User: The target is the energy transducer TonB from Flavobacterium: MKRILTQSFVLVILIFMSTKSMAQENTSKDEDRPLEMKVDSIEKKPDFPGGINKFYRFVGKNFKVPEKALKYGGKVKLQFIIEKDGTLSDIKAVEDIGYGTGEEAVRVIKLSPKWIPGSNNGLPVRVLYKLPITLTPAM

The starting minibinder is: MNEEKLEKIIKKYPEPFRPEAEFFLDKYKKGEKPNFIFLQPEDEDEEEAERLHKKFEDEFLEALKQ

Folding the sequences together gives this model.
Amino acid sequence: MKRILTQSFVLVILIFMSTKSMAQENTSKDEDRPLEMKVDSIEKKPDFPGGINKFYRFVGKNFKVPEKALKYGGKVKLQFIIEKDGTLSDIKAVEDIGYGTGEEAVRVIKLSPKWIPGSNNGLPVRVLYKLPITLTPAM
Amino acid sequence: MNEEKLEKIIKKYPEPFRPEAEFFLDKYKKGEKPNFIFLQPEDEDEEEAERLHKKFEDEFLEALKQ
Repeated sequence: MKRILTQSFVLVILIFMSTKSMAQENTSKDEDRPLEMKVDSIEKKPDFPGGINKFYRFVGKNFKVPEKALKYGGKVKLQFIIEKDGTLSDIKAVEDIGYGTGEEAVRVIKLSPKWIPGSNNGLPVRVLYKLPITLTPAM
Repeated sequence: MNEEKLEKIIKKYPEPFRPEAEFFLDKYKKGEKPNFIFLQPEDEDEEEAERLHKKFEDEFLEALKQ
């Protein structure tokens, strides 16, 4: 009798804690569009650890341009979301030159460390980051 | 190659041009066929960024021949 009551109490607590976690996650995603730096006001812009120039070095260091893309050059337009915890999500090439170039660019962004998130009024915000990449033909 | 002249050119341009020049030069010095990888900052005008990249490329490559 006492053992059964104790096990039922623990089970109810675990169920309650699980349902709380699910509801919280869903609510924050549905109502919180990412801001855009060109159209929205962002008091503190998101930043790469050590500054935006380290992001440019990180990309240039890791980006292995496919050989066919080096013949013609062109533009790859990346975008991704910098989340409130500094993780990156929704990483995609919205414009690509082909030859696996967009896929390579996405791979490189997936290697990124956490960013310093943007903030308004001392609170973190989600930011849509757009990164146009122009490749010149190899000399 | 005139490294002092190349440095003066790099200093005239926004900060992102320095890593771009460094990656180009690394390949060039190794005897590889280099290219530029221009990364446009999110808050810059696309037309102006393209104009700056072309101007930088022209100046940098001309100085590289000297």

All structures and binding outcomes here are predictions, with no experiment behind them.

What does the binder mutation P16→G, in helix 2, do?

Expert: Computed binding stays about level. Proline rests against TonB's Y56, whereas glycine gives up that contact and hydrogen-bonds through its backbone to TonB's N53. The binder's P19 now meets both residues, which may compensate. The starting design remains the parent, the design on which each trial builds.

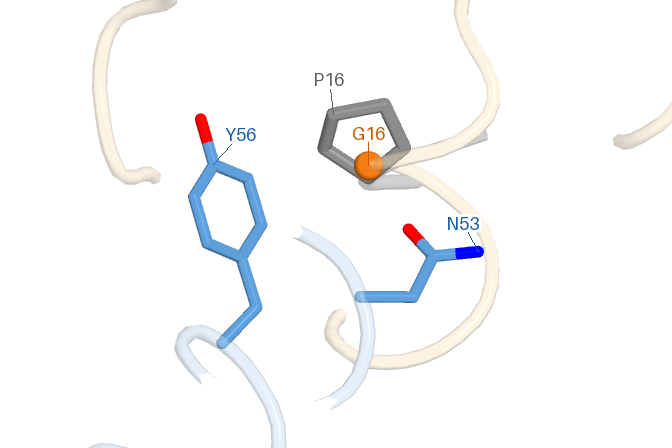
P16→G beside TonB's N53 and Y56, with the old side chain gray, the new one orange and target residues blue. Throughout, dashed lines are the polar contacts of just the one model drawn; the discussion ignores those that don't recur across predictions.

User: What about F24→Y, further along that helix?

Expert: The modelled interface is much the same in quality. Phenylalanine lies against TonB's M139, while the more polar tyrosine only grazes it, suggesting that this contact contributes little. The parent keeps F24.

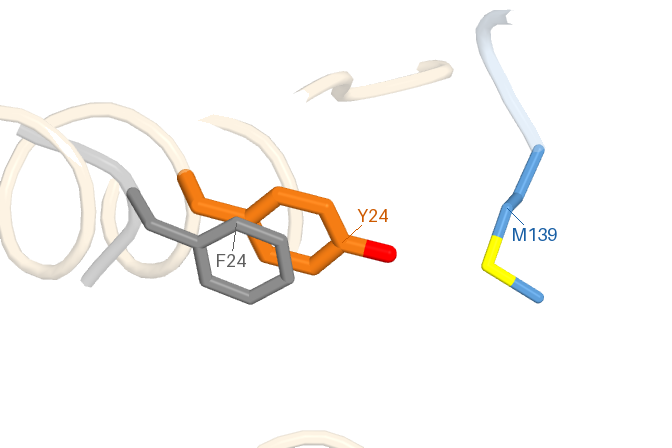
F24→Y with TonB's M139.

User: How does E15→L/R18→K/F36→L fare?

Expert: Computed binding goes down, so the set is dropped. Leucine at 15 still touches TonB's N53, and lysine at 18 loses arginine's faint contact with the target's R57. In the binder's loop, L36 preserves the backbone hydrogen bonds and packing with TonB's T136. These small differences do not explain the decline.

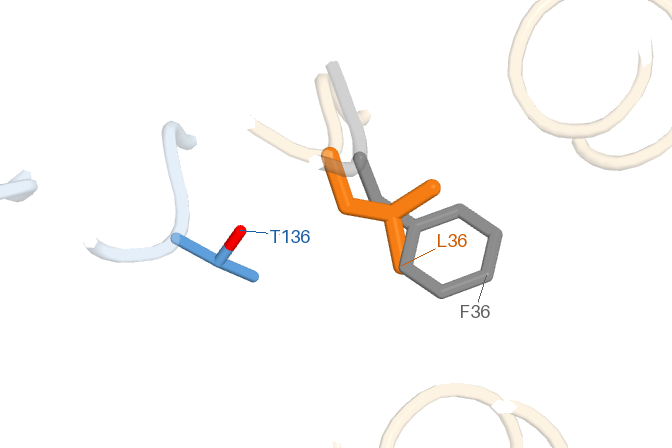
F36→L next to TonB's T136.

User: And F23→V/F24→L/E57→K?

Expert: The modelled interface deteriorates sharply, and the parent stands. Valine at 23 still meets TonB's R57, G60 and K61, but leucine at 24 loses the target's M139. Lysine at 57, in helix 3, reaches TonB's T136 and the backbone of its P137. Meanwhile, the binder's P34 and N35 lose their hydrogen bonds to TonB's M139 and T136. Removing neighboring aromatic rings may unsettle that binder loop, though no mutation can be blamed alone.

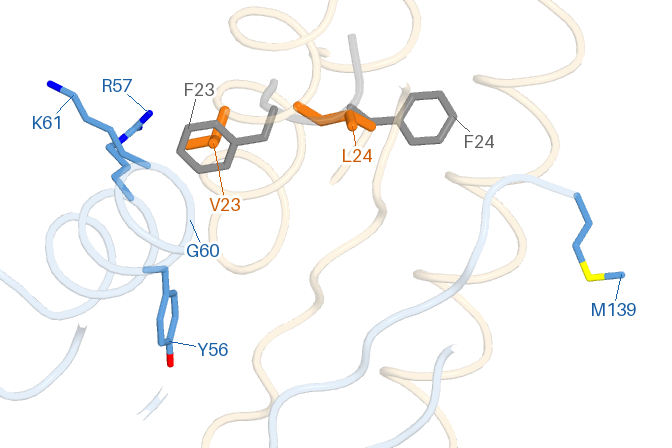
F23→V/F24→L among TonB's Y56, R57, G60, K61 and M139.

User: What happens with P16→H?

Expert: Computed binding goes up, and this becomes the parent. Histidine contacts TonB's Y56 as proline does, while the binder's F38 shifts its packing from the target's T136 to T134. A flat, polar aromatic ring may suit the tyrosine better than proline's saturated ring, an advantage glycine cannot offer.

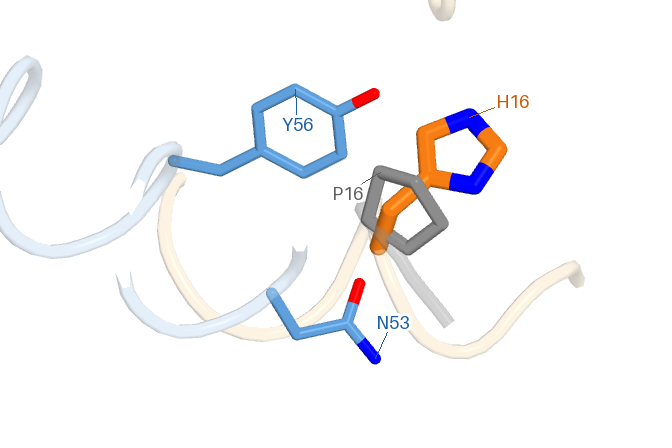
P16→H near TonB's N53 and Y56.

User: With H16 in place, what does P34→T/I37→L/F38→R do?

Expert: It leaves computed binding essentially unchanged and is not kept. Threonine at 34 retains the backbone bond to TonB's M139. In the binder's strand, L37 touches the target's F63 and L135 but no longer V65, and R38 holds TonB's T134 as phenylalanine does. Strand pairing relies on main-chain atoms, which may explain the tolerance, although the binder's Q40 does lose its bond to TonB's P132.

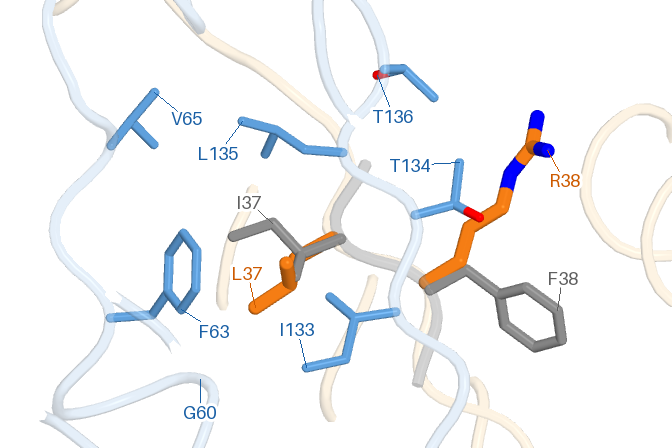
I37→L/F38→R with TonB's G60, F63, V65, I133, T134, L135 and T136.

User: How about L61→I in helix 3?

Expert: The modelled interface holds steady. Both side chains are hydrophobic and equal in size, and both reach TonB's M139, so their branching seems unimportant here. L61 stays.

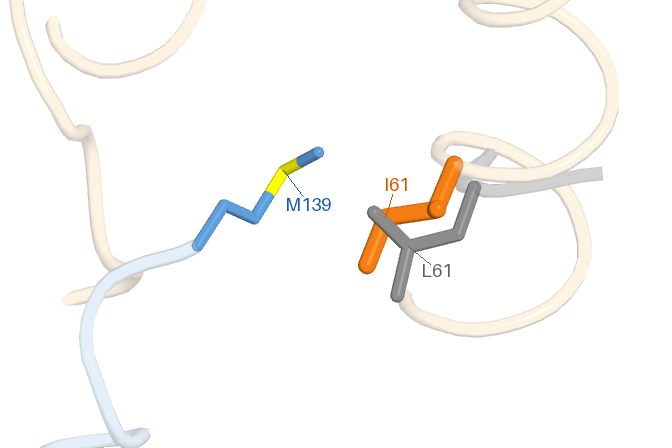
L61→I beside TonB's M139.

User: What comes of H16→T/R18→Y/K33→I?

Expert: This trial sends computed binding down, and none of it carries forward. Threonine at 16 still touches TonB's Y56, but without an aromatic ring. Tyrosine at 18 has no lasting partner, and isoleucine at 33 loses lysine's contact with TonB's M139. The binder's P34 and N35 also lose hydrogen bonds to the target's backbone. Either the missing histidine or the loosened loop could contribute.

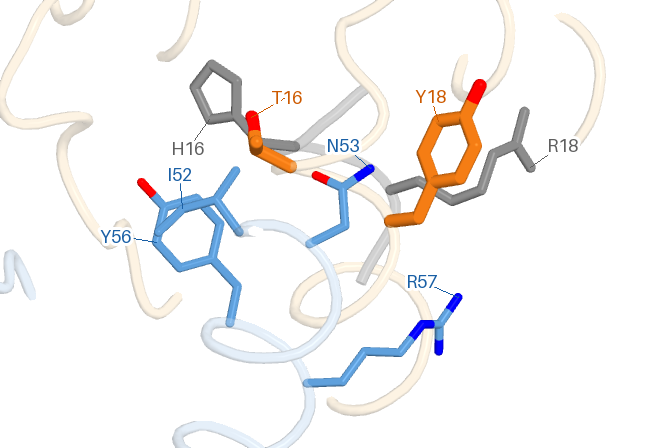
H16→T/R18→Y with TonB's I52, N53, Y56 and R57.

User: And F23→Y/P34→A/F36→I?

Expert: There is no real change in computed binding, so the parent is retained. Tyrosine at 23 covers TonB's G60 and K61 as phenylalanine does. Alanine at 34 loses proline's packing against the target's M139 but keeps the backbone bond, and isoleucine at 36 maintains the contacts with TonB's T136. These loop positions appear to work mainly through their backbone.

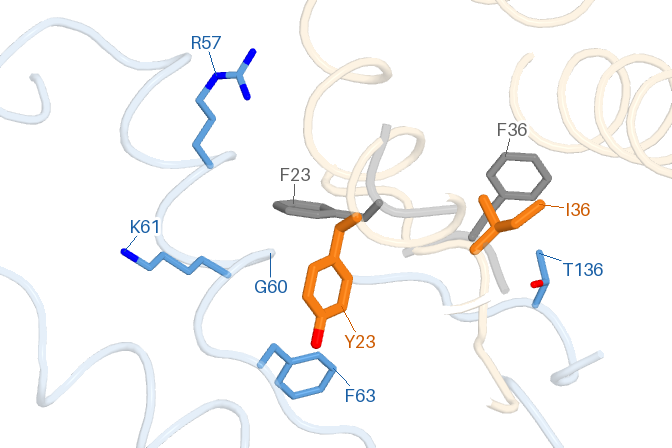
F23→Y/F36→I alongside TonB's R57, G60, K61, F63 and T136.

User: What does E15→D/F38→Y/E42→P give?

Expert: The modelled interface improves, making this the new parent. Glutamate at 15 only brushes TonB's N53, whereas the shorter aspartate hydrogen-bonds to it through both side chain and backbone. Tyrosine at 38 preserves the pairing with TonB's T134. Proline at 42, in the loop after the strand, stays against the target's M37 and Y129 but leaves K130. The binder's P19 also gains TonB's N53 and Y56, and its L39 gains TonB's L131. The new bonds at 15 are a plausible cause, but this trial does not isolate them.

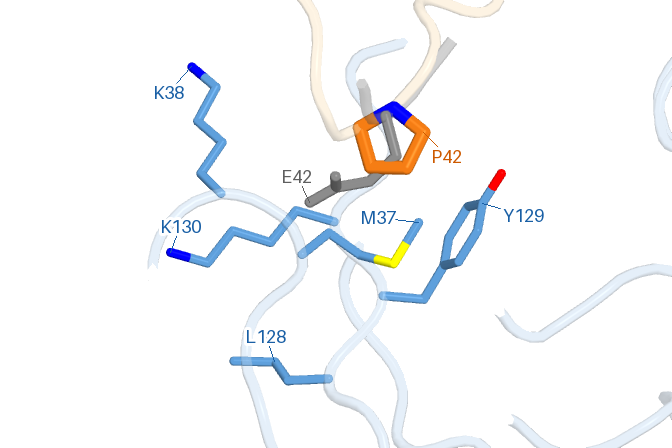
E42→P amid TonB's M37, K38, L128, Y129 and K130.

User: What about K65→L, near the binder's C-terminus?

Expert: Computed binding hardly moves. Lysine has no stable target contact, while leucine reaches TonB's M139. Extra hydrophobic contact with this terminal residue apparently adds little, and the parent keeps K65.

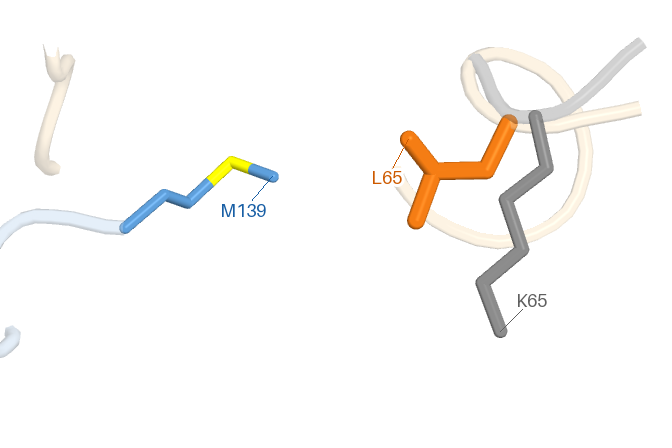
K65→L with TonB's M139.

User: How does P34→A do by itself?

Expert: The modelled interface is neither better nor worse. The backbone bond to TonB's M139 survives, so it does not seem to need proline's rigidity. Next door, the binder's K33 trades that methionine for a salt bridge with TonB's E67. P34 remains.

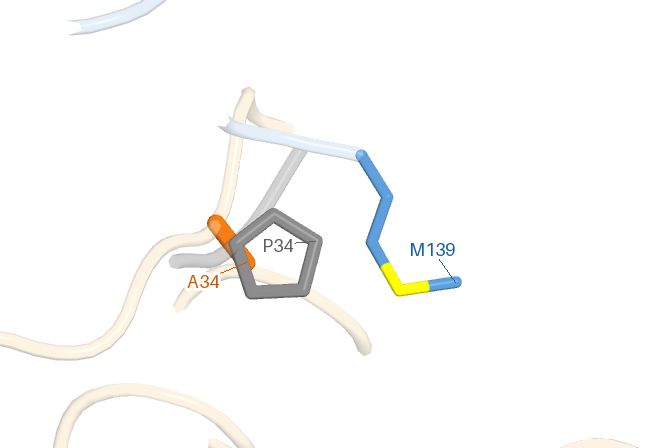
P34→A near TonB's M139.

User: And E20→A/E44→L/H53→F?

Expert: Computed binding goes up, and all three mutations enter the parent. The contacts do not show why. Binder positions 20 and 53 have no persistent target partner before or after, and leucine at 44 makes the same backbone hydrogen bond to TonB's K38 as glutamate. Helix-favoring alanine or a more hydrophobic residue in helix 3 might steady the binder's own fold, but that is conjecture.

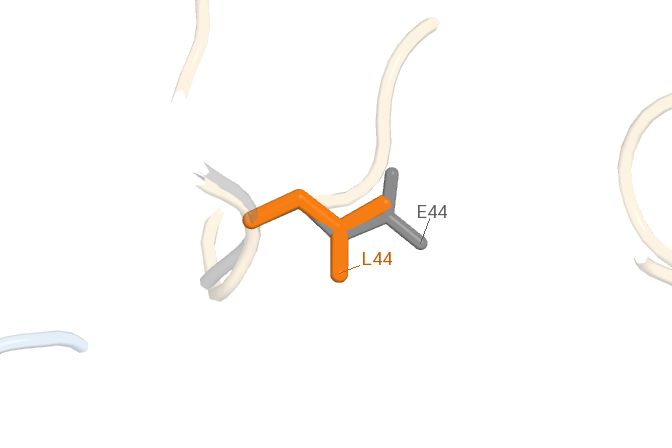
E44→L, with no TonB residue close enough to be drawn.

User: What is the effect of H16→L/E22→S/Y38→F?

Expert: The modelled interface deteriorates, so the parent is unchanged. Serine at 22, short and uncharged, loses glutamate's salt bridge to TonB's R57, and the bridge from the binder's D43 to TonB's K45 also disappears. Leucine at 16 still meets the target's Y56. Phenylalanine at 38 keeps its backbone bond to TonB's T134 but leans on T136 instead. Lost charge pairing is a reasonable explanation, though replacing H16 or Y38 may matter too.

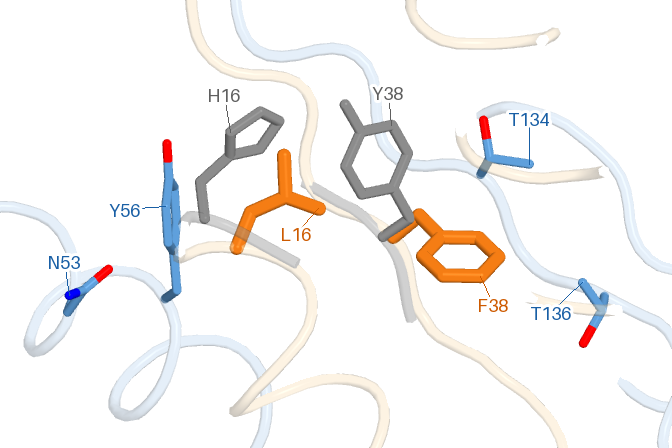
H16→L/Y38→F with TonB's N53, Y56, T134 and T136.

User: What does F24→S do?

Expert: Computed binding is about the same, and F24 is retained. The small serine cannot reach TonB's M139, and the binder's P34 and L61 lose their hold on it as well. Like tyrosine at this position, serine suggests that the methionine is a dispensable partner.

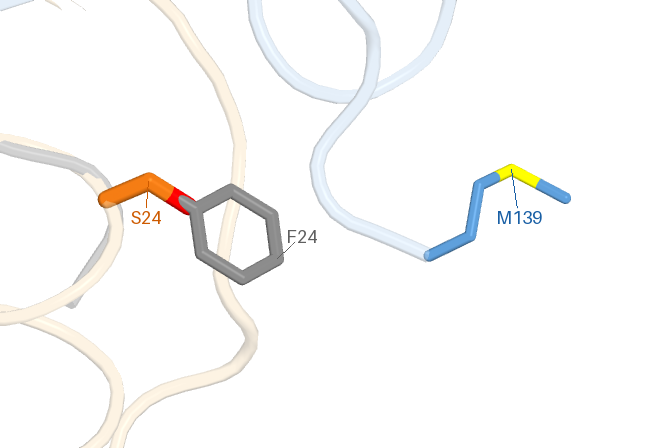
F24→S shown with TonB's M139.

User: How about F24→Y/Y38→W/L39→E?

Expert: Computed binding goes down steeply, and the set is discarded. In the parent, L39 nestles among TonB's Y56, V59, L131 and I133. Glutamate instead forms a salt bridge with the target's K75 and hydrogen bonds with its P132 and T134, while tryptophan at 38 leaves TonB's T134 for Y56 and G60. The binder shifts on the target, its residues 34 to 36 lose hydrogen bonds, and its Y24 is out of contact.

Burying a charge in a hydrophobic pocket is costly, so the strand probably rearranges to keep glutamate out. F24→Y alone is neutral in an earlier parent, which points to the strand mutations without separating them.

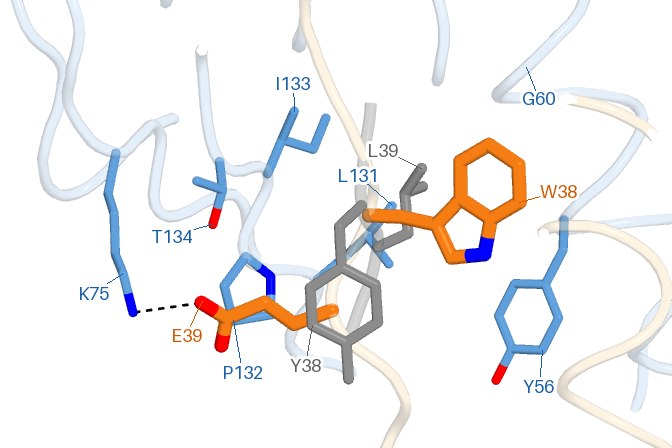
Y38→W/L39→E among TonB's Y56, G60, K75, L131, P132, I133 and T134.

User: And the reversal P42→E?

Expert: The modelled interface comes out comparable, so P42 stays. Glutamate keeps the contacts with TonB's M37 and Y129 and regains K130. This suggests that the earlier gain from E15→D/F38→Y/E42→P owes more to the other mutations than to proline.

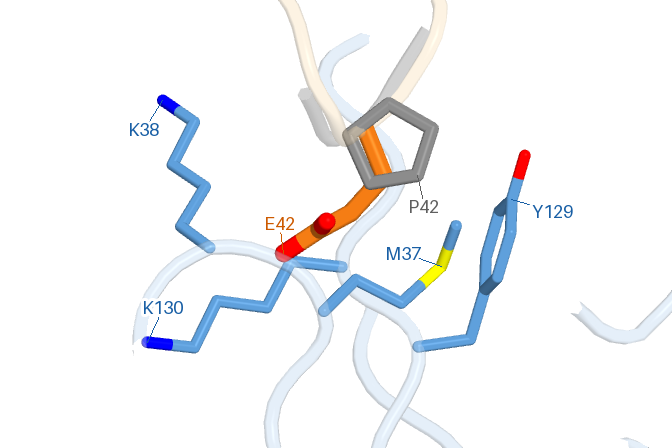
P42→E beside TonB's M37, K38, Y129 and K130.

User: Which design is best overall?

Expert: It carries E15→D/P16→H/E20→A/F38→Y/E42→P/E44→L/H53→F. Its computed binding is far above that of the starting design, and its interface is predicted with confidence.

Its sequence is: MNEEKLEKIIKKYPDHFRPAAEFFLDKYKKGEKPNFIYLQPPDLDEEEAERLFKKFEDEFLEALKQ

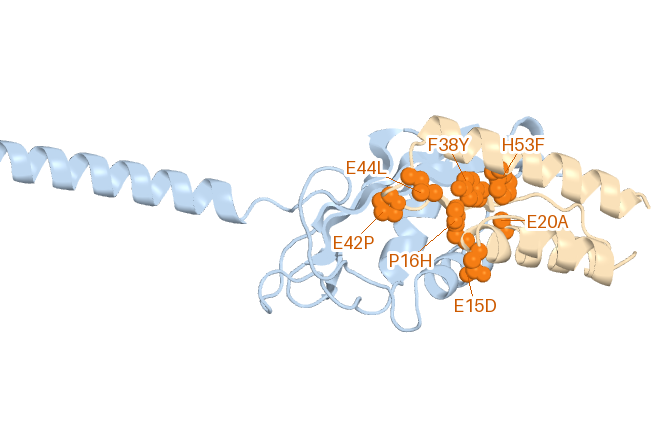
The whole final complex, with TonB pale blue, the binder pale orange and side chains that differ from the start as orange spheres.

User: What does this target want from a binder?

Expert: The predictions favor an extended segment whose backbone, at binder positions 36, 38 and 40, pairs with TonB's T136, T134 and P132. Side chains at 36 and 38 have some freedom. Position 37 suits a branched hydrophobic residue against the target's F63 and L135, and 39 suits leucine in the pocket formed by TonB's Y56, V59, L131 and I133.

Along binder helix 2, they favor a short hydrogen-bonding residue at 15 for TonB's N53, histidine at 16 for its Y56, an acid at 22 for its R57 and an aromatic ring at 23 over its G60. Only histidine's benefit is shown by a single mutation. The binder's acidic D43, E46 and E50 complement TonB's K45, K75 and K77, although no trial varies them. The binder's A20, L44 and F53 are favored as a group, for unclear reasons.

Extra contact with TonB's M139 brings little predicted benefit. Judging from combined mutations, the changes to avoid are removing the acid at 22 along with H16, shrinking both rings at 23 and 24, and placing a charge at 39 beside a bulky tryptophan at 38.